Changes to a nanobody against a Bartonella bovis phage related protein

The target was a phage related protein from Bartonella bovis, possibly a single domain of it: MSNVIPWIRFYLDDWASGTGGMTPEQRGIYIMLLICMYDKKSPVKEDFKTLARVCNCTEKKLATVVDYLIKNDKLVQTNEGLWNLRVEEELKEAAFIQEQEENYGN

The starting nanobody, numbered sequentially along its chain, was: QVQLVESGGGSAQPGGSLRLSCAVSGSISSSKVMGWFRQAPGKQRELVARIISGDGSTNYADSVKGRFTISRDNGWNTVYLQSNSLKPEDSAVYYCNVIQPARGSFDTEHYWGQGTQVTVSS

Predicted structure:
């Protein structure tokens, strides 16, 4: 996402419905992991020591929440680490929008 | 809507092989997980194998590692399960599953086939 403002689209109803069954701690860890994936533009390695610091929680709490997120299909495990299918779609859409802006002279 | 049609189930002898297929049609995302689950009588449905779009990462249940192989066609419209070295414990109804992002949501859509019976006689 070169040359774009460092932000993502945030759809209010989507977030509310998709996280409606989560505690505030689960939501907070979830959004921080999504941010890591958006920033890296690729899966994040399951280095729970590092990720716990990023998410501002203990490794035990992170492991519990990650297990919850995987079981509820909010995260998927890949060969490269933790991933999210919505992040993948949003990154593809962002690339498409950037291509259109370049084709139409911005 | 996504439709899933399984085929390839049936009976096998111990040590035999079966190849399951699942044809996927409808409003399919290019960002998805395709997989196989199974359920034996009186047991909970369990993951057998899955394959993730993109890099093609796979995950297998420990009970099938080295015997079963999940694969797909180039278009990601069909997922296969090559089931080798079959055991009586592999007898179950096998379900095809697709998980993809719900449009306009941070949630996922879950689609299931009707299931295909695999029976391994002793």
């Amino acid at each position: 996402m070169s040359n774009v403002i460092p932000w993502i689209r945030f759809y209010l109803d989507d977030w509310a419905s998709g996280t409606g069954g989560m505690t505030p701690e689960q939501r907070g860890i979830y959004i921080m992991l999504l941010i890591c994936m958006y920033d890296k533009k690729s899966p994040v390695k399951e280095d729970f020591k590092t990720l716990a610091r990023v998410c501002n929680c203990t490794e035990k709490k992170l492991a519990t929440v990650v297990d919850y997120l995987i079981k509820n299909d909010k995260l998927v495990q890949t060969n490269e680490g933790l991933w999210n299918l919505r992040v993948e779609e949003e990154l593809k859409e962002a690339a498409f929008i950037q291509e259109q802006e370049e084709n139409y002279g911005n | 809507q996504v439709q899933l049609v399984e085929s390839g189930g049936g009976s096998a002898q111990p040590g035999g092989s079966l190849r399951l297929s699942c044809a996927v049609s409808g409003s399919i995302s290019s960002s998805k997980v395709m997989g196989w689950f199974r359920q034996a009588p009186g047991k909970q449905r369990e993951l057998v194998a899955r394959i993730i779009s993109g890099d093609g990462s796979t995950n297998y249940a420990d009970s099938v590692k080295g015997r079963f192989t999940i694969s797909r066609d180039n278009g990601w419209n069909t997922v296969y399960l090559q089931s080798n070295s079959l055991k009586p414990e592999d007898s179950a109804v096998y379900y095809c599953n697709v998980i993809q992002p719900a449009r306009g949501s941070f949630d996922t859509e879950h689609y299931w086939g009707q299931g295909t019976q695999v029976t391994v006689s002793s």

All structures and outcomes here are model predictions, and none has been checked by experiment.

The first design, S57K in CDR2, was a poorer predicted binder than the starting nanobody. The binder's Ser57 had rested against the target's Thr78 and Asn79, hydrogen bonding to Asn79, including its backbone. The lysine version could not be placed reliably, which suggested that the interface, as it then stood, depended on those bonds.

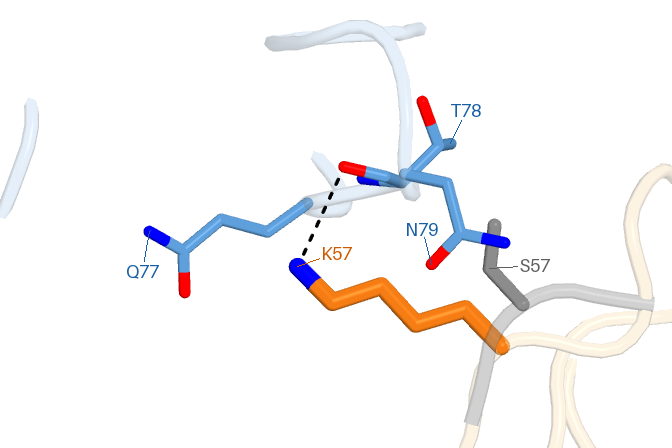
S57K near target Gln77, Thr78 and Asn79, with the old side chain gray, the new one orange and target residues blue. Here and below, any dashes link polar atoms that lie close in one sampled model; the text follows the consensus of the predictions, so the two can differ.

With P101Y in CDR3, computed binding went down. Pro101 had packed against the target's helical residues Leu85 and Arg86, and the tyrosine design found no dependable binding position. A large aromatic ring may not have fitted there, or the loop may have needed proline's rigidity.

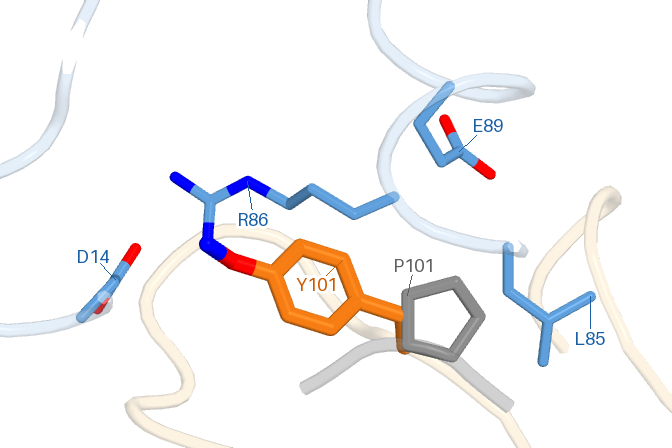
P101Y with target Asp14, Leu85, Arg86 and Glu89.

S105G, also in CDR3, left predicted affinity essentially unchanged. Ser105 had hydrogen bonded through its backbone to the target's Asp14 and Arg86. Glycine kept the Asp14 bond and lost the other, while the binder's Phe106 gained contact with target Phe10. The serine side chain seemed dispensable, but the change was not kept.

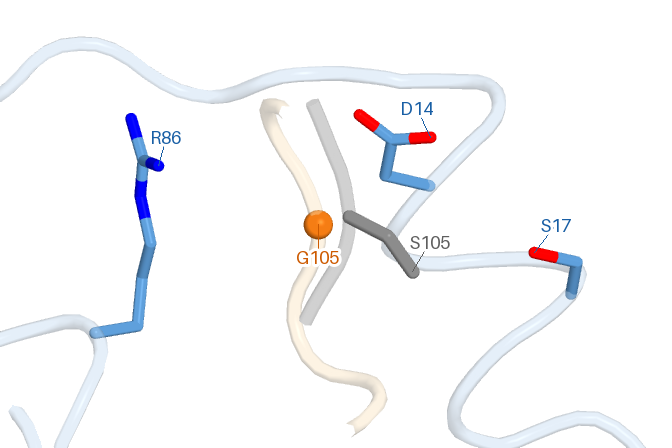
S105G with target Asp14, Ser17 and Arg86.

S57L was expected to reduce affinity. Leucine's side chain could not replace the serine's hydrogen bonding to target Asn79, and the complex became uncertain. Extra hydrophobic bulk was apparently no substitute for that polar contact.

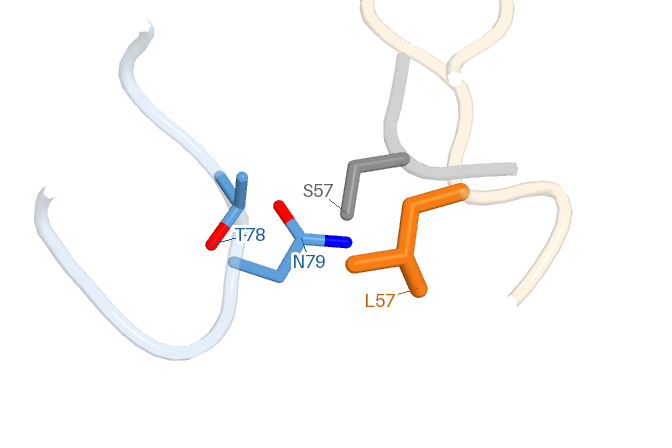
S57L beside target Thr78 and Asn79.

The modelled interaction got weaker with D107L. In CDR3, Asp107 had formed a salt bridge with the target's Lys74 and lain against Gly18. Leucine gave no trustworthy arrangement, plausibly because it left the lysine without its negative partner.

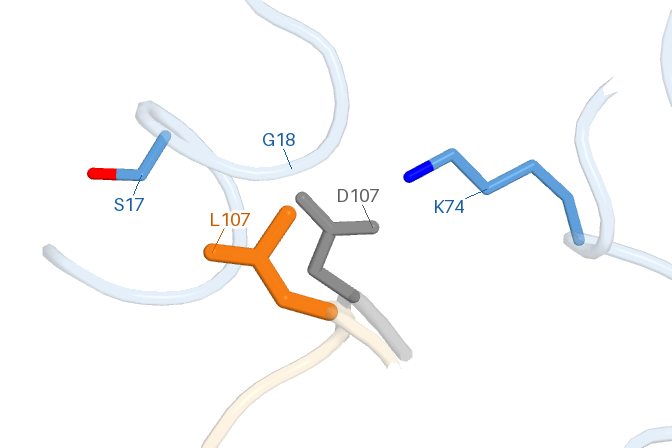
D107L with target Ser17, Gly18 and Lys74.

Predicted affinity increased with T108V in CDR3. Thr108 had packed against the target's Asp73, whereas valine, similar in shape but lacking the hydroxyl, only grazed it. The contacts did not explain the gain, though an effect on the loop's own shape was possible. This design became the running best and the basis for further changes.

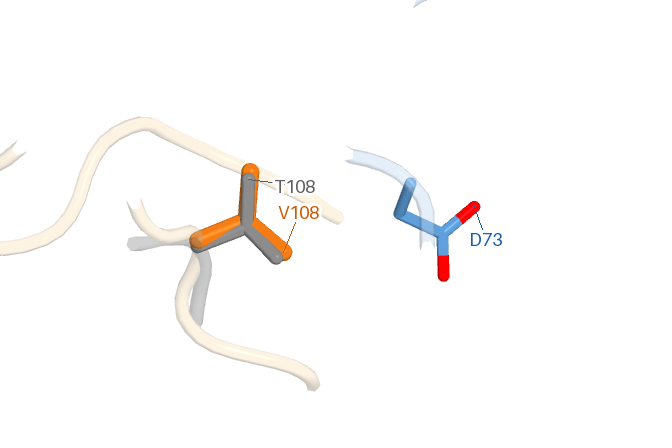
T108V next to target Asp73.

S105L lowered computed binding relative to the new running best. In that design Ser105 sat against the target's Asp14, and with leucine the binder's placement was unresolved. Since glycine had been tolerated, the likely problem was fitting a bulky, nonpolar group beside that acidic residue.

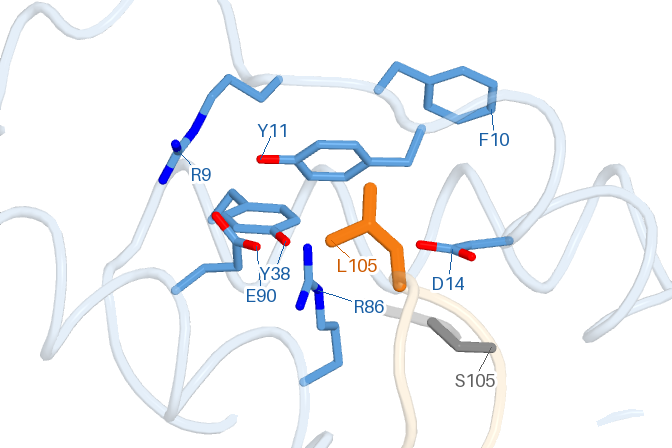
S105L laid onto the earlier design's pose, with target residues including Tyr11, Asp14, Tyr38 and Arg86.

G104N made no appreciable difference to the modelled interaction. Gly104 in CDR3 had only brushed the target's Asp14, and asparagine added an equally faint contact with Ser17. The position seemed to have room for a polar side chain without profiting from it, so glycine stayed.

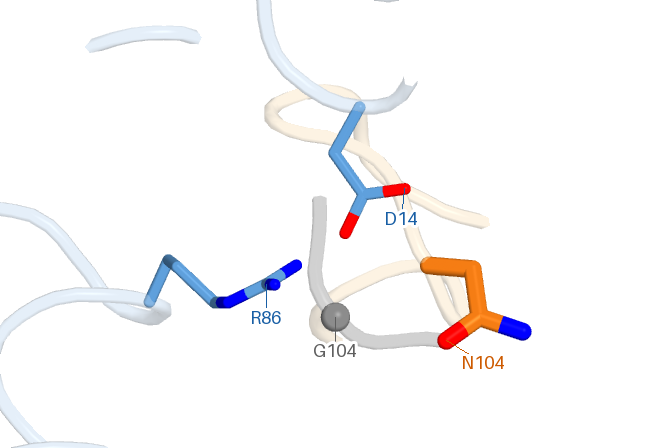
G104N with target Asp14 and Arg86.

S57V produced a much poorer predicted binder. Ser57's packing on target Thr78 and hydrogen bonds to Asn79 gave way to an ill-defined complex. Valine has no hydroxyl, and its branching close to the backbone may have made it especially awkward here.

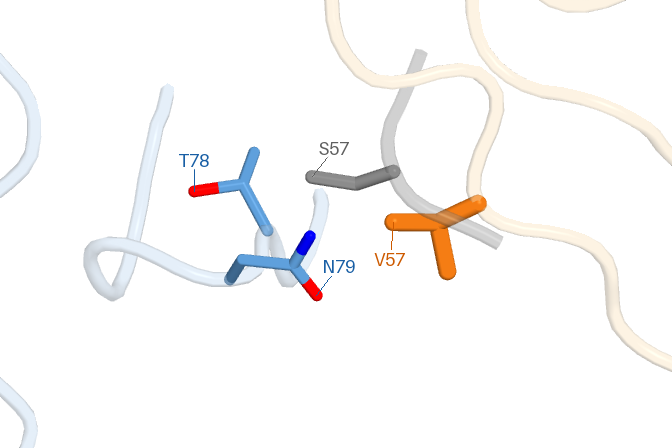
S57V beside target Thr78 and Asn79.

P101Y, now made alongside Val108, decreased predicted affinity. Pro101 had been touching the target's Glu89 as well as Leu85 and Arg86, and tyrosine again left the binding position in doubt. The same result in both backgrounds supported a preference for the compact proline against this helix.

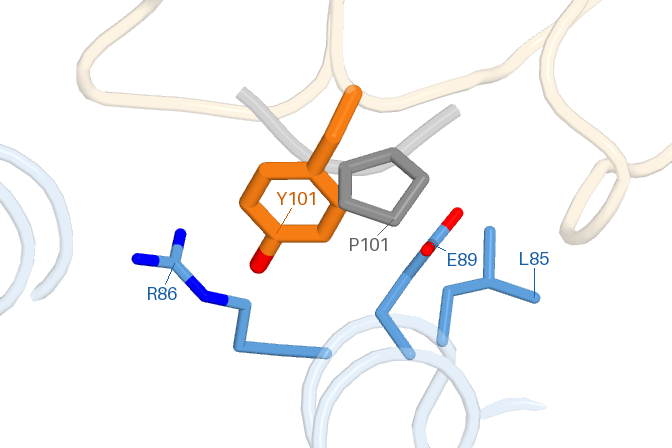
P101Y with target Leu85, Arg86 and Glu89.

Computed binding went down with S53L in CDR2. Ser53 had made only marginal contact with the target's Glu88, yet the leucine design could not be positioned with confidence. That small contact hardly explained the loss, although leucine may have crowded the glutamate or disturbed the loop.

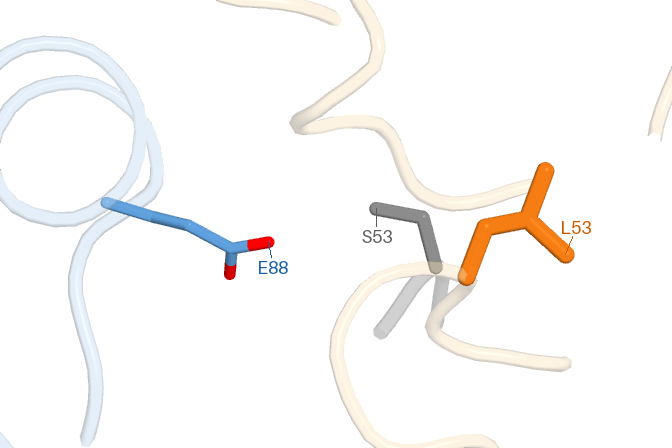
S53L near target Glu88.

V108K made the modelled interaction far weaker. Val108 had only skimmed the target's Asp73, and although a lysine might in principle pair with that acid, no reliable complex emerged. Threonine and valine both branch near the backbone, so the loop may have needed that compact shape more than a complementary charge.

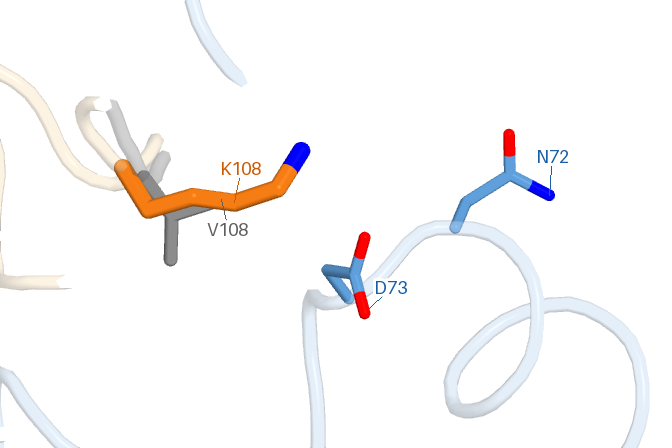
V108K with target Asn72 and Asp73.

D107T was expected to reduce affinity. It removed the carboxylate that formed Asp107's salt bridge with target Lys74, and the binder's placement became doubtful. A small polar side chain apparently could not stand in for the charge.

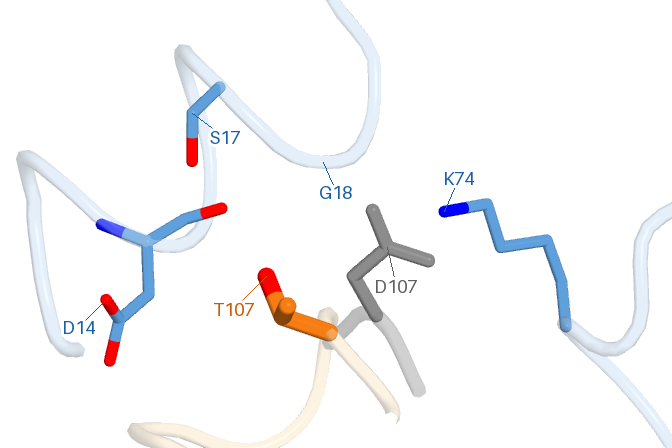
D107T with target Asp14, Ser17, Gly18 and Lys74.

With S30F in CDR1, predicted affinity decreased. Ser30 had hydrogen bonded through its backbone to the target's Lys92, and the phenylalanine design had no well-defined position. A backbone bond can survive a substitution, so the ring may instead have displaced the loop from this charged stretch of helix.

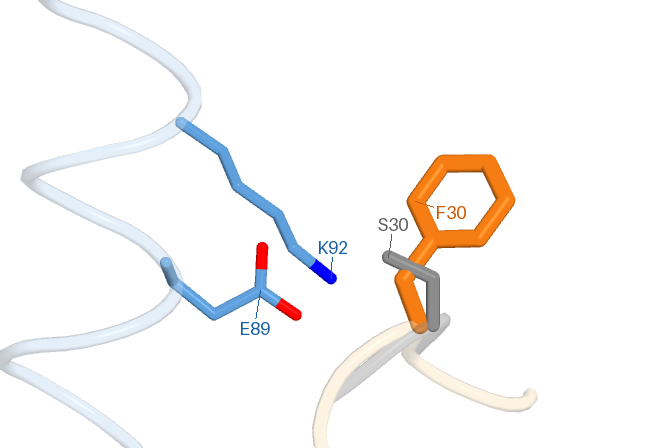
S30F with target Glu89 and Lys92.

D107F gave a poorer predicted binder. Phenylalanine could not form the salt bridge to target Lys74, and the model did not settle on a convincing complex. Aliphatic, polar and aromatic replacements had now all lost ground, pointing to the negative charge as the feature that mattered.

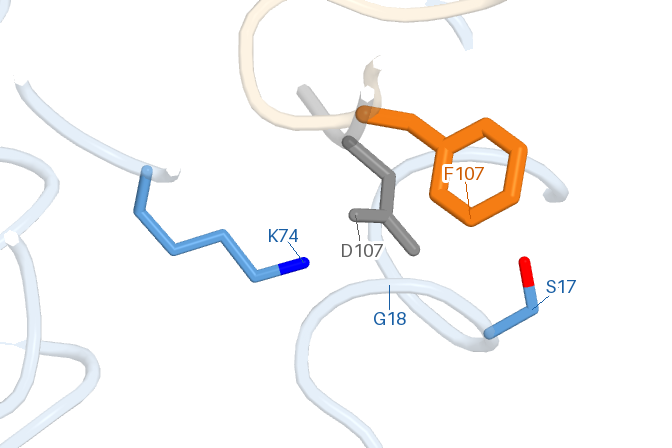
D107F with target Ser17, Gly18 and Lys74.

G54Y in CDR2 was expected to enhance affinity. Gly54 had made no consistent contact with the target, whereas tyrosine packed against its Pro43, Glu80, Trp83 and Glu88 and hydrogen bonded to Glu80. The ring probably covered unused surface, with the hydroxyl suiting its polar edge. The binder's neighbouring Asp55 also gained a hydrogen bond to the backbone of target Asn79, though it came close to the like-charged Glu80. This design, carrying Tyr54 and Val108, became the running best.

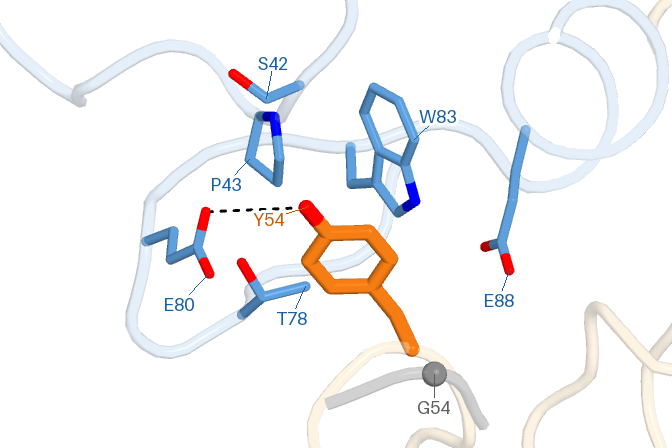
G54Y with target Ser42, Pro43, Thr78, Glu80, Trp83 and Glu88.

Computed binding held about level with F106R in CDR3. Phe106 had packed against the target's Trp15 and Leu34. Arginine kept the Trp15 contact, lost Leu34 and hydrogen bonded to Tyr38, but also lay against the similarly charged Arg86. The new bond may have offset the lost packing and the repulsion. Phenylalanine was retained.

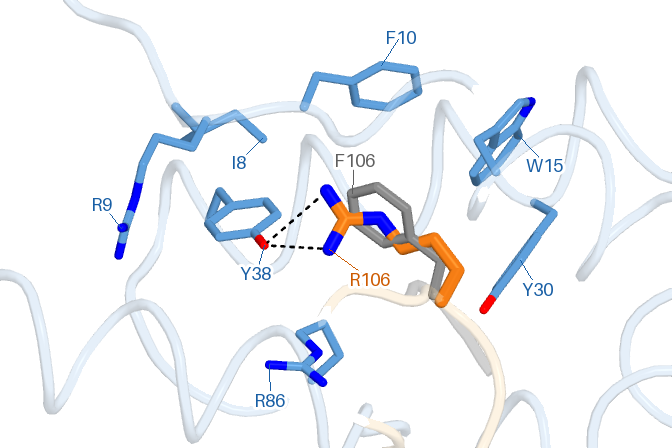
F106R with target residues including Phe10, Trp15, Tyr30, Tyr38 and Arg86.

S57K, made with Tyr54 and Val108 in place, strengthened the modelled interaction and became the running best. Lysine gave up the serine's hydrogen bonds to target Asn79 but packed along Gln77, Thr78 and Asn79. The binder's Tyr54 and Asp55 both gained contact with Thr78, while Asp55 added a hydrogen bond to Asn79 and no longer sat close to Glu80. The same change had reduced predicted affinity in the starting nanobody. Plausibly, Tyr54 and Asp55 now anchored CDR2 well enough to make the serine unnecessary, although a contribution from Val108 could not be excluded.

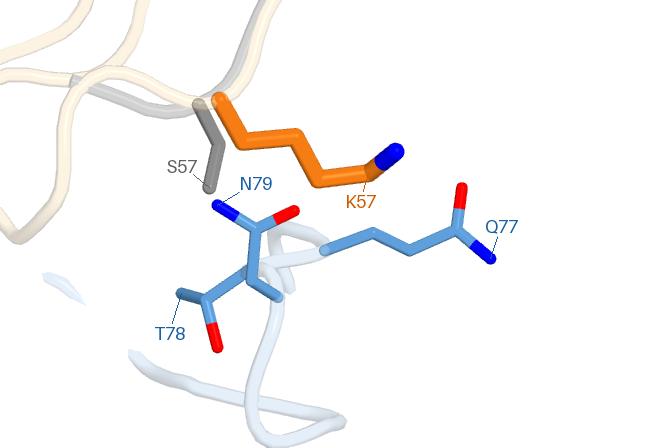
S57K with target Gln77, Thr78 and Asn79.

The best design overall combined G54Y, S57K and T108V. It was a far better predicted binder than the starting nanobody, with moderate confidence in the modelled interface.

Its sequence was: QVQLVESGGGSAQPGGSLRLSCAVSGSISSSKVMGWFRQAPGKQRELVARIISYDGKTNYADSVKGRFTISRDNGWNTVYLQSNSLKPEDSAVYYCNVIQPARGSFDVEHYWGQGTQVTVSS

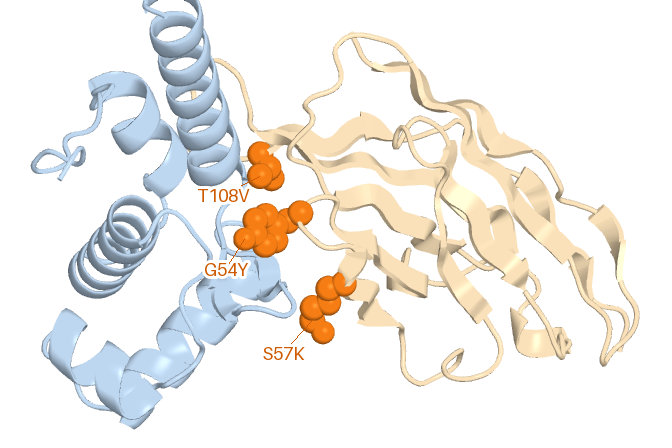
The whole final complex, with the target pale blue, the binder pale orange and side chains that differ from the start as orange spheres.

For this target, the predictions favored a CDR2 with tyrosine at position 54, covering target Pro43 and Trp83 and hydrogen bonding to Glu80. They also favored a hydrogen-bonding partner for target Asn79, supplied first by Ser57 and finally by Asp55. Lysine at 57 helped only in the design that already held Tyr54 and Val108, so a rejected change can be worth retesting once its surroundings have changed.

In CDR3, the predictions favored an acid at 107 for target Lys74, proline at 101 against Leu85 and Arg86, a small residue at 105 and valine at 108. Position 106 accepted either phenylalanine or arginine against target Trp15. The final model also paired the binder's Arg50 and His110 with target Asp73, and its CDR1 serines 29 to 31 with Glu88, Glu89 and Lys92, though of these binder positions only 30 was varied. The changes to avoid, by these predictions, were removing the charge at 107, placing lysine at 108, and putting large or hydrophobic side chains in place of Pro101 or the serines at 30, 53 and 105. Leucine and valine at 57 were also disfavored, though both were tried only before Tyr54 was present.